Engineer: The target is a DUF982 domain-containing protein from Bradyrhizobium.

Target sequence: MGWSAPFDTPIALPGRRELVTLRDAGAYIAALPTATQHRTEWQAAAEALLLVAEGGGDPMLARIGMMRALNAGKPAPVAEPRRKRARTYRLIR

Starting minibinder sequence: SAEEAAADAADAGLPFSIILSKRIKRRLKRLLKAGKLSKKKAKLVRKSIVKLEKIIEEVKGKDQFSAEDAEKHFDVIDEASNAVQ

Structure prediction before any mutation:
């Protein structure tokens, strides 16, 4: 298992970019401001990423950590799950 | 190991690229000390260690890196990680 392993589903970023592999996620975290990297959610994401990339765990665990960190800094919208033509349900807006 | 746990504690709060570079460097050094590598692989491993040390020095003391710099650092890290395979 290496940093080239893909996520089961690419991680969507703002601006329609995607993180496809564990390496993409690692580079993303490394580019964050140091203060942001210190936040609890990003520490957890980095730890999960390391565990999977070095220890051969399920890439889904790393994906979950990344998604939690990406969402933690956003206003609490009822976000549409856009990966799969999200079902139409009421948004709080 | 106790050494890894102590190193991890000392790395708390460092940029992710430094944490990764240090972790991989320690693994490569242990691999060299084990003495099981061919001459060719040992040479590659030593080169990878030097590259990782340069990343650590470059990142040391900076508050933030551009996406381009982070990607460049990660290319080296990934190459070094693959050197032991």
């Amino acid at each position: 298992m290496g940093w080239s392993a893909p996520f089961d589903t690419p991680i969507a970023l703002p601006g329609r970019r995607e993180l496809v592999t564990l390496r993409d996620a690692g580079a993303y975290i490394a580019a964050l401001p140091t203060a942001t990297q210190h936040r609890t959610e990003w520490q957890a994401a980095a730890e999960a990423l390391l565990l999977v990339a070095e220890g051969g765990g399920d890439p889904m665990l790393a994906r979950i950590g990344m998604m939690r960190a990406l969402n933690a800094g956003k206003p609490a919208p009822v976000a549409e799950p856009r990966r799969k033509r999200a079902r139409t349900y009421r948004l709080i807006r | 190991s106790a050494e890894e746990a102590a190193a991890d504690a000392a790395d708390a709060g460092l940029p992710f690229s430094i944490i990764l570079s240090k972790r991989i460097k320690r693994r490569l050094k242990r691999l060299l000390k084990a003495g099981k590598l061919s001459k060719k692989k040992a040479k590659l491993v030593r080169k990878s260690i030097v590259k990782l040390e340069k990343i650590i020095e470059e990142v040391k003391g900076k508050d933030q890196f551009s996406a381009e710099d982070a990607e460049k650092h990660f290319d080296v890290i990934d190459e070094a990680s693959n050197a032991v395979q």

Analyst: All structures and outcomes here are computed predictions, untested by experiment.

Engineer: Can the F16N mutant out-bind the starting design?

Analyst: No, it is predicted to fall short. The binder's Phe16, on helix 2, nestles among target Gly26, Ile29, Ala46, Leu49 and Leu50, with a backbone hydrogen bond to Gln37. With asparagine, the binder has no reliable placement. A small polar side chain probably cannot fill that greasy pocket.

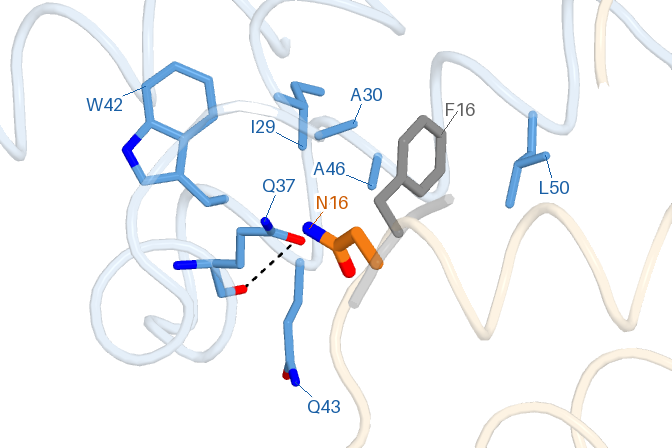
F16N near target Ile29, Gln37, Ala46 and Leu50, with the old side chain gray, the new one orange and target residues blue. The close-ups each come from a single predicted structure, whose polar contacts are dashed; the text follows the consensus of the predictions, so the two can differ.

Engineer: Following S81V, how does the binder compare with the start?

Analyst: It is predicted to bind comparably. Ser81, on binder helix 4, only grazes target Trp3. Valine meets target Met1 instead, while binder Leu20 loses touch with target Leu50. The changes may cancel, and serine stays.

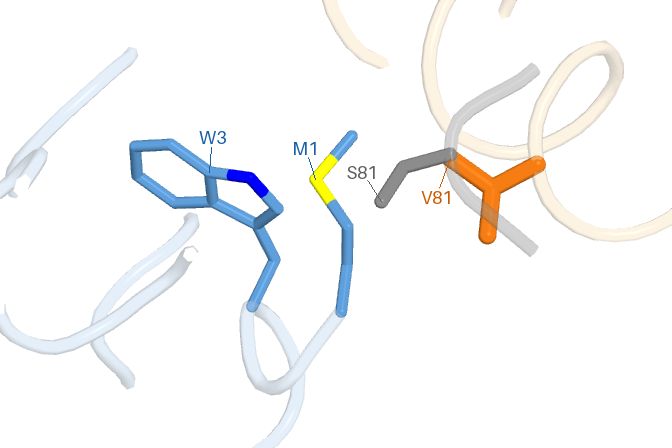
S81V beside target Met1 and Trp3.

Engineer: Is A70L harmful or helpful to the complex?

Analyst: Harmful, in the prediction. Ala70, on binder helix 4, lies against target Ala30 and Ala31, and the leucine mutant cannot be placed with confidence. The helices may sit too close there to take leucine's branched shape easily.

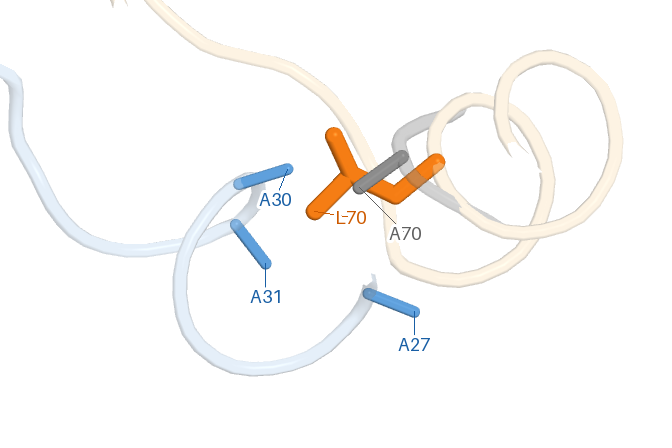
A70L laid onto the earlier design's pose, with target Ala27, Ala30 and Ala31.

Engineer: Can G13L/S17D/F74Q out-bind the start?

Analyst: No, its predicted binding is weaker. Originally, binder Gly13 makes a backbone hydrogen bond to target His38, binder Ser17 brushes target Ala30, and binder Phe74 covers target Trp3, Arg23, Gly26 and Ala27. The mutant's position is uncertain. Losing the ring could matter, but the mutations cannot be judged separately.

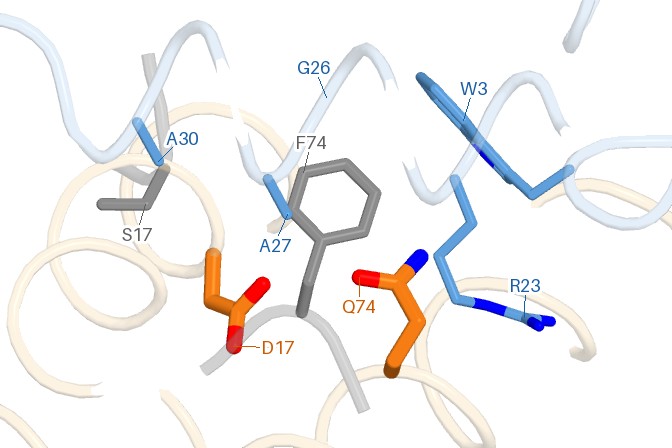
F74Q and S17D with target Trp3, Arg23, Gly26, Ala27 and Ala30.

Engineer: How does binding compare after I19R?

Analyst: It is predicted to be far better. Ile19, on binder helix 2, has no lasting contact with the target. Arginine forms a salt bridge with target Glu47 and leans on Leu50, probably because it combines a long nonpolar stem with a charged tip. Elsewhere, binder Phe16 reaches target Trp3, binder Arg23 settles against target Glu54, and binder Gln64 hydrogen-bonds to the backbone of target Ala31. This becomes the best design so far, and I19R carries forward.

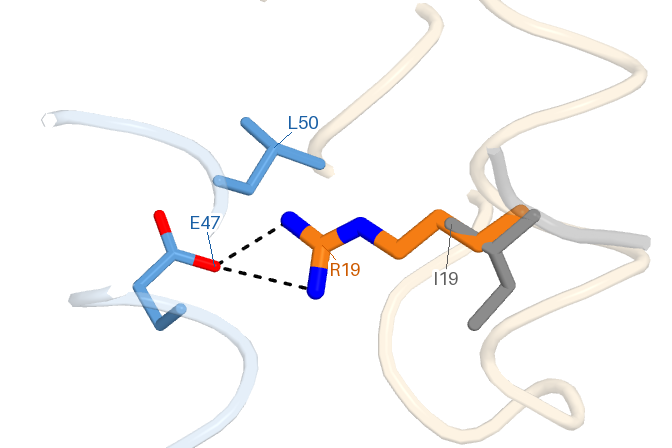
I19R with target Glu47 and Leu50.

Engineer: Does R19Y/Q64R/F74Y help or harm that complex?

Analyst: It does great predicted harm. It replaces the binder's Arg19, which pairs with target Glu47, its Gln64, which meets target Ala31 and Pro33, and its Phe74, which lies beside target Trp3. No dependable arrangement emerges. Lost charge pairing or a hydroxyl on a largely nonpolar patch might contribute, though neither is isolated.

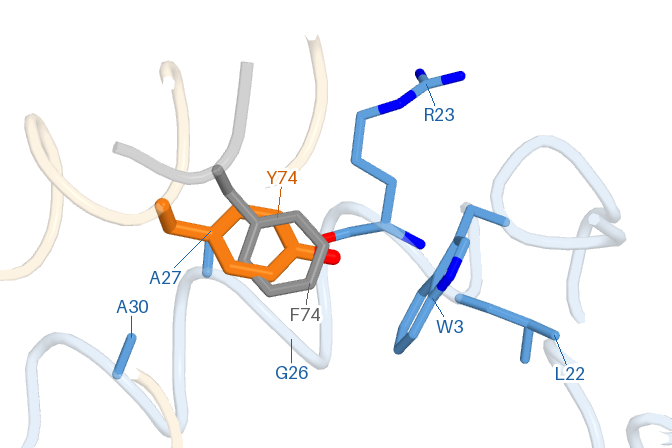
F74Y near target Trp3, Arg23, Gly26 and Ala27.

Engineer: Can A12E out-bind the best design so far?

Analyst: No, it is expected to bind worse. Ala12, on binder helix 1, makes only glancing contact with target Gln43. Glutamate puts a negative charge near target Glu47, so repulsion is the likely cost.

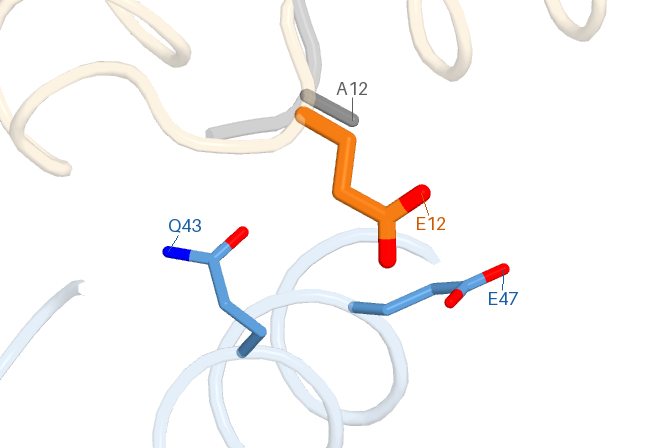
A12E with target Gln43 and Glu47.

Engineer: Following R19K, how does the binder compare?

Analyst: Its predicted binding is worse. Where binder Arg19 bridges to target Glu47 and rests on Leu50, lysine just skims target Gln43 and Glu47. Binder Arg23 also loses its packing and salt bridge with target Glu54. Positive charge alone seems insufficient; arginine's reach and broad, flat tip may matter.

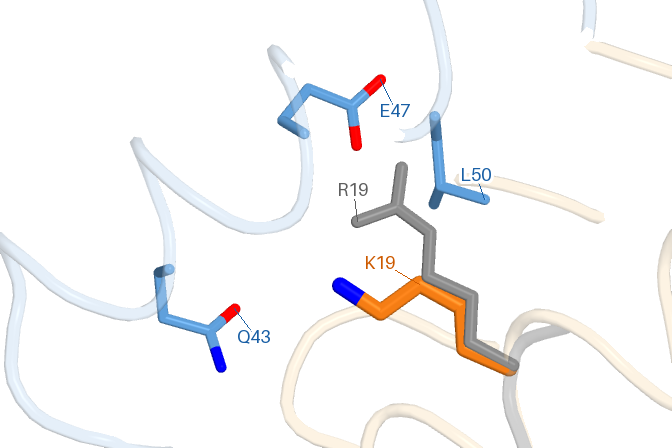
R19K with target Gln43, Glu47 and Leu50.

Engineer: Is F74W harmful or helpful?

Analyst: Harmful, as modelled. Tryptophan on binder helix 4 keeps phenylalanine's contacts with target Trp3, Arg23, Gly26 and Ala27 and adds Ala30. The contacts do not explain the decline, but they show that touching more of the target need not improve a design.

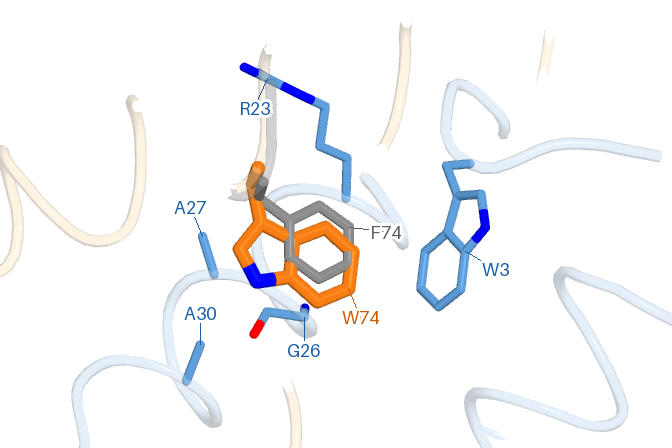
F74W with target Trp3, Arg23, Gly26, Ala27 and Ala30.

Engineer: Can Q64L/A70F/F74T beat the best design so far?

Analyst: No, it falls short in the prediction. Binder Leu64 still meets target Pro33 but lacks glutamine's hydrogen bond to target Ala31. Binder Phe70 spreads over target Arg23, Gly26, Ala27 and Ala30, much of the old ring's territory, while binder Thr74 retains only target Arg23.

The binder's Phe16 gains target Ala30, and its Arg19 hydrogen-bonds to target Gln43. However, salt bridges disappear between binder Arg23 and target Glu54, and between binder Asp75 and target Arg23. The relocated ring apparently does not offset the combined losses.

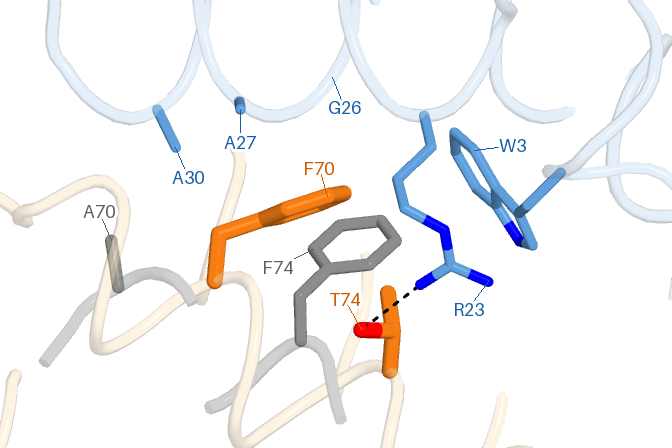
A70F and F74T, with the old binder laid onto the new pose, near target Trp3, Arg23, Ala27 and Ala30.

Engineer: How does the binder fare with F16S?

Analyst: It is predicted to bind far worse. Binder Phe16 fills the hollow lined by target Trp3, Gly26, Ile29, Ala46, Leu49 and Leu50, and with serine no convincing complex appears. As with asparagine, the likely cause is the loss of buried hydrophobic bulk.

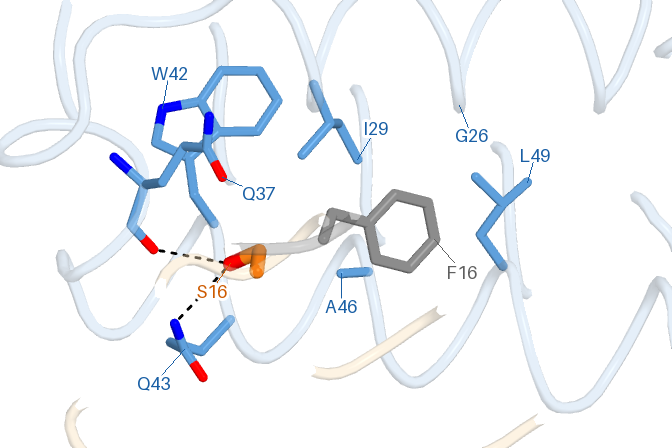
F16S among target Gly26, Ile29, Ala46 and Leu49.

Engineer: Is P15Q helpful or harmful to the complex?

Analyst: Very harmful, by prediction. Pro15, in a binder loop, only brushes target Thr34 and Gln37, yet glutamine leaves the binding mode unresolved. Such light contacts do not account for that. Proline restricts the backbone, so it may help position the binder's neighbouring Phe16.

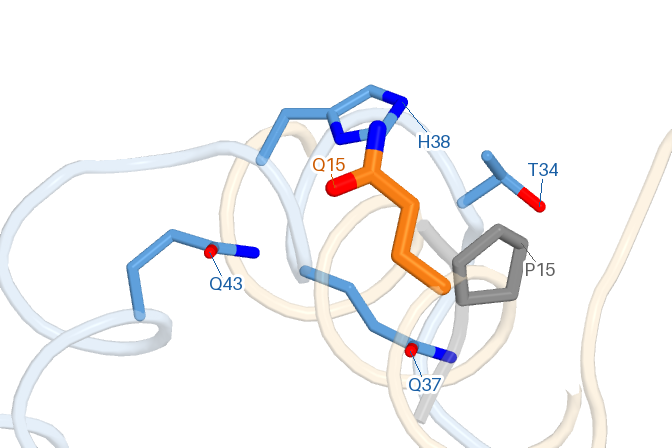
P15Q laid onto the earlier design's pose, with target Thr34, Gln37, His38 and Gln43.

Engineer: Can L20P/R23E/D63Q out-bind the best design so far?

Analyst: No, it is predicted to fall far short. Beforehand, binder Leu20 touches target Trp3, binder Arg23 lies on target Leu50 and pairs with Glu54, and the backbone of binder Asp63 hydrogen-bonds to target Thr34. Afterwards, no placement is trustworthy. Proline could disrupt helix 2 and glutamate could repel target Glu54, but their shares are unknown.

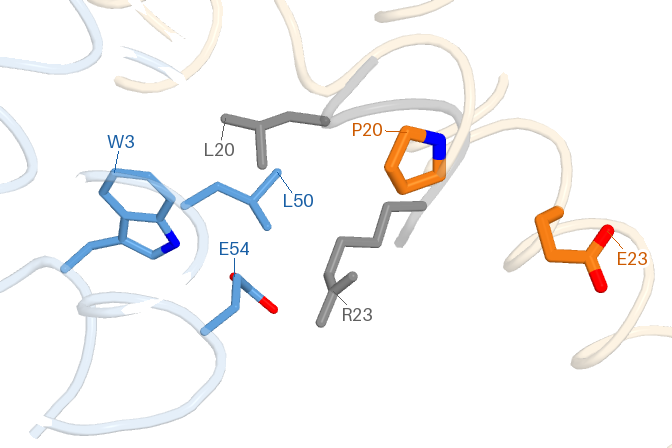
L20P and R23E laid onto the earlier design's pose, with target Trp3, Leu50 and Glu54.

Engineer: Following D63E, how does binding compare?

Analyst: It is computed to be about the same. Either residue in this binder loop hydrogen-bonds to target Thr34 through its backbone, which probably explains why a slightly longer side chain matters little. The binder keeps Asp63.

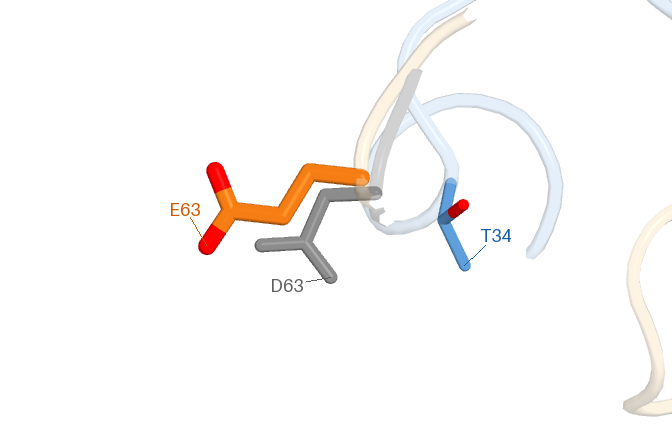
D63E beside target Thr34.

Engineer: Is R19E/L20F/R23E harmful or helpful?

Analyst: Severely harmful, according to the prediction. The binder's Arg19 and Arg23 pair with target Glu47 and Glu54, and its Leu20 meets target Trp3. The mutant finds no clear position. Facing acids with acids is a plausible cause, although the bulkier residue at binder position 20 may contribute.

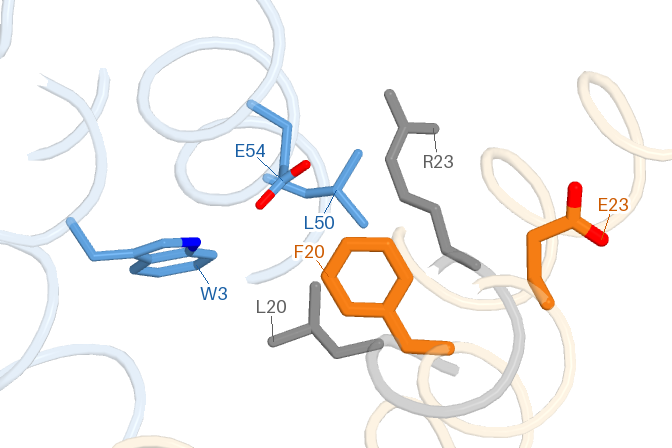
L20F and R23E laid onto the earlier design's pose, with target Trp3, Leu50 and Glu54.

Engineer: Can L20V out-bind the best design so far?

Analyst: Yes, by a large predicted margin. Binder Leu20 touches only target Trp3, whereas valine meets both Trp3 and Leu50. Binder Ile24 now reaches target Glu54, and binder Ile77 and Asp78 close in on target Trp3. The shorter side chain may let both helices sit more snugly.

The gain comes even though the binder's Arg19 and Arg23 lose their salt bridges to target Glu47 and Glu54, and its Phe74 leaves target Arg23. Those particular bridges therefore seem dispensable in this fit. L20V joins I19R in the best design so far.

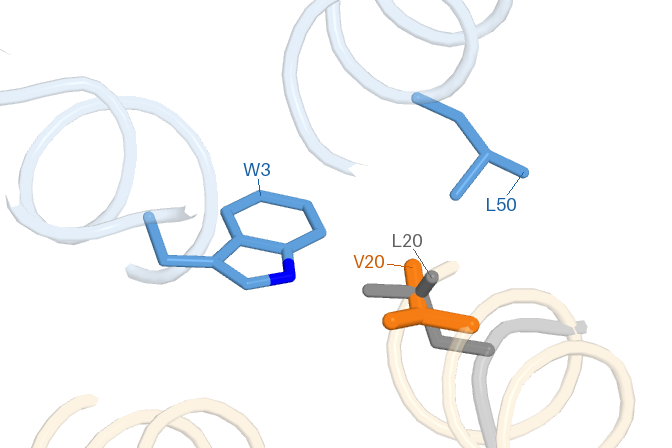
L20V with target Trp3 and Leu50.

Engineer: Following F65V/D75W/Q85N, how does the binder compare with that design?

Analyst: It is predicted to bind better. On binder helix 4, Trp75 lies against target Arg23, replacing aspartate's salt bridge; aromatic rings often suit arginine's flat, charged group. Binder loop position 65 goes from grazing target Ala31 to grazing Ala30 as well, and binder position 85 has no consistent contact either way.

Meanwhile, binder Lys62 gains a backbone hydrogen bond to target Thr34, binder Gln64 meets target Leu32, and binder Asp78 loses a hydrogen bond to target Ser4. No single mutation can take the credit, and all three carry forward.

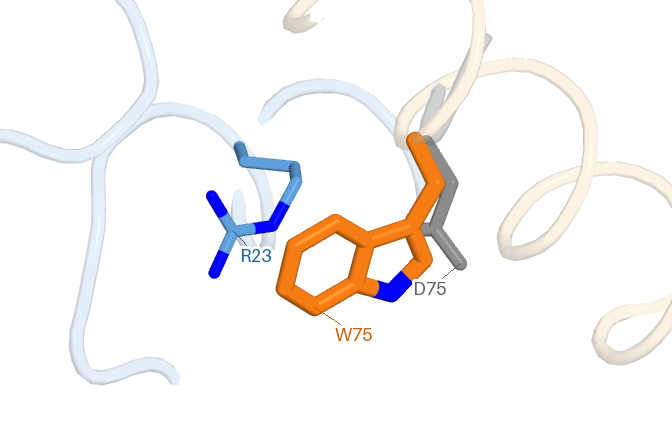
D75W beside target Arg23.

Engineer: Does F16V/A67I/D78L help or harm the complex?

Analyst: The predicted harm is large. The binder gives up Phe16's pocket-filling ring, Asp78's salt bridge to target Arg23, and the small Ala67 that skims target Ala31. Where the mutant would sit is unclear. The other mutants at binder position 16 make the missing ring a suspect, though any of these mutations could contribute.

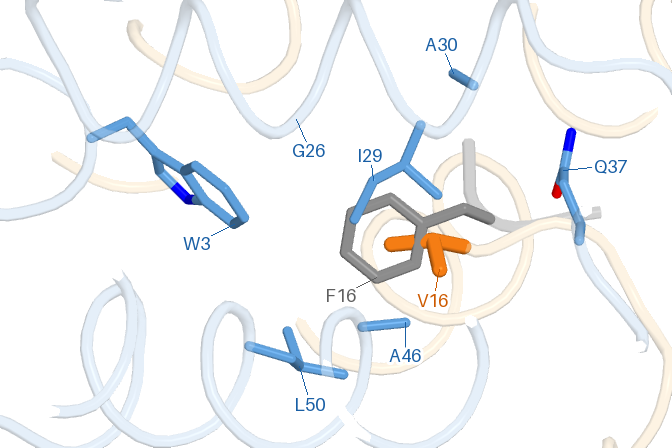
F16V laid onto the earlier design's pose, near target Trp3, Ile29, Ala46 and Leu50.

Engineer: Can the binder's R23Y mutant beat the best design so far?

Analyst: No, the prediction is a tie. Arginine and tyrosine both rest against target Leu50 and Glu54. Binder Arg23 has no salt bridge in this design, so tyrosine can probably supply similar packing. Arginine stays.

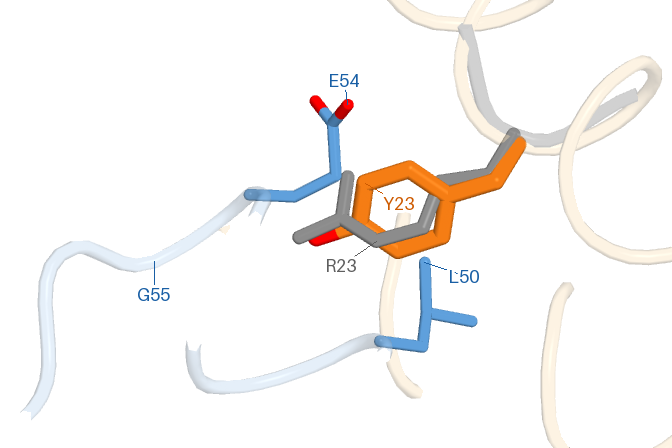
R23Y with target Leu50, Glu54 and Gly55.

Engineer: Which design is best overall?

Analyst: The one carrying I19R/L20V/F65V/D75W/Q85N. It is predicted to bind far better than the start, and its interface is modelled with confidence.

Its sequence: SAEEAAADAADAGLPFSIRVSKRIKRRLKRLLKAGKLSKKKAKLVRKSIVKLEKIIEEVKGKDQVSAEDAEKHFWVIDEASNAVN

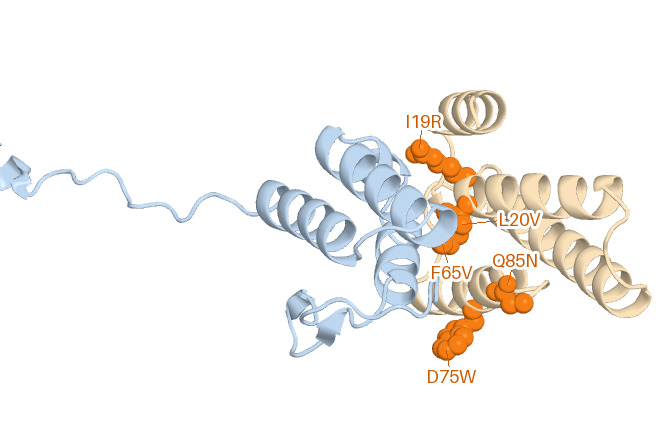
The whole final complex, with the target pale blue, the binder pale orange and side chains that differ from the start as orange spheres.

Engineer: What does this target want from a binder?

Analyst: The predictions favor a closely fitted hydrophobic centre. On the binder, that means phenylalanine at 16 for the pocket around target Ile29, Ala46 and Leu49, and compact valine at 20 against target Trp3 and Leu50. Small alanine at binder position 70 and phenylalanine at 74 suit the surface around target Ala27 and Ala30.

Around that centre, they favor arginine at binder position 19 over isoleucine or lysine, and accept arginine or tyrosine at 23. Binder Arg27 pairs with target Glu54, while binder Asp78 pairs with target Arg23. Binder Trp75 also meets that arginine, though its support comes only from a combined mutant. The binder's loops hold target Thr34 and His38 through backbone hydrogen bonds, with either acid tolerated at binder position 63.

The predictions argue against small polar residues at binder position 16, glutamine in place of Pro15, leucine at 70 and tryptophan at 74. They also disfavor acidic side chains facing target Glu47 and, less certainly, Glu54.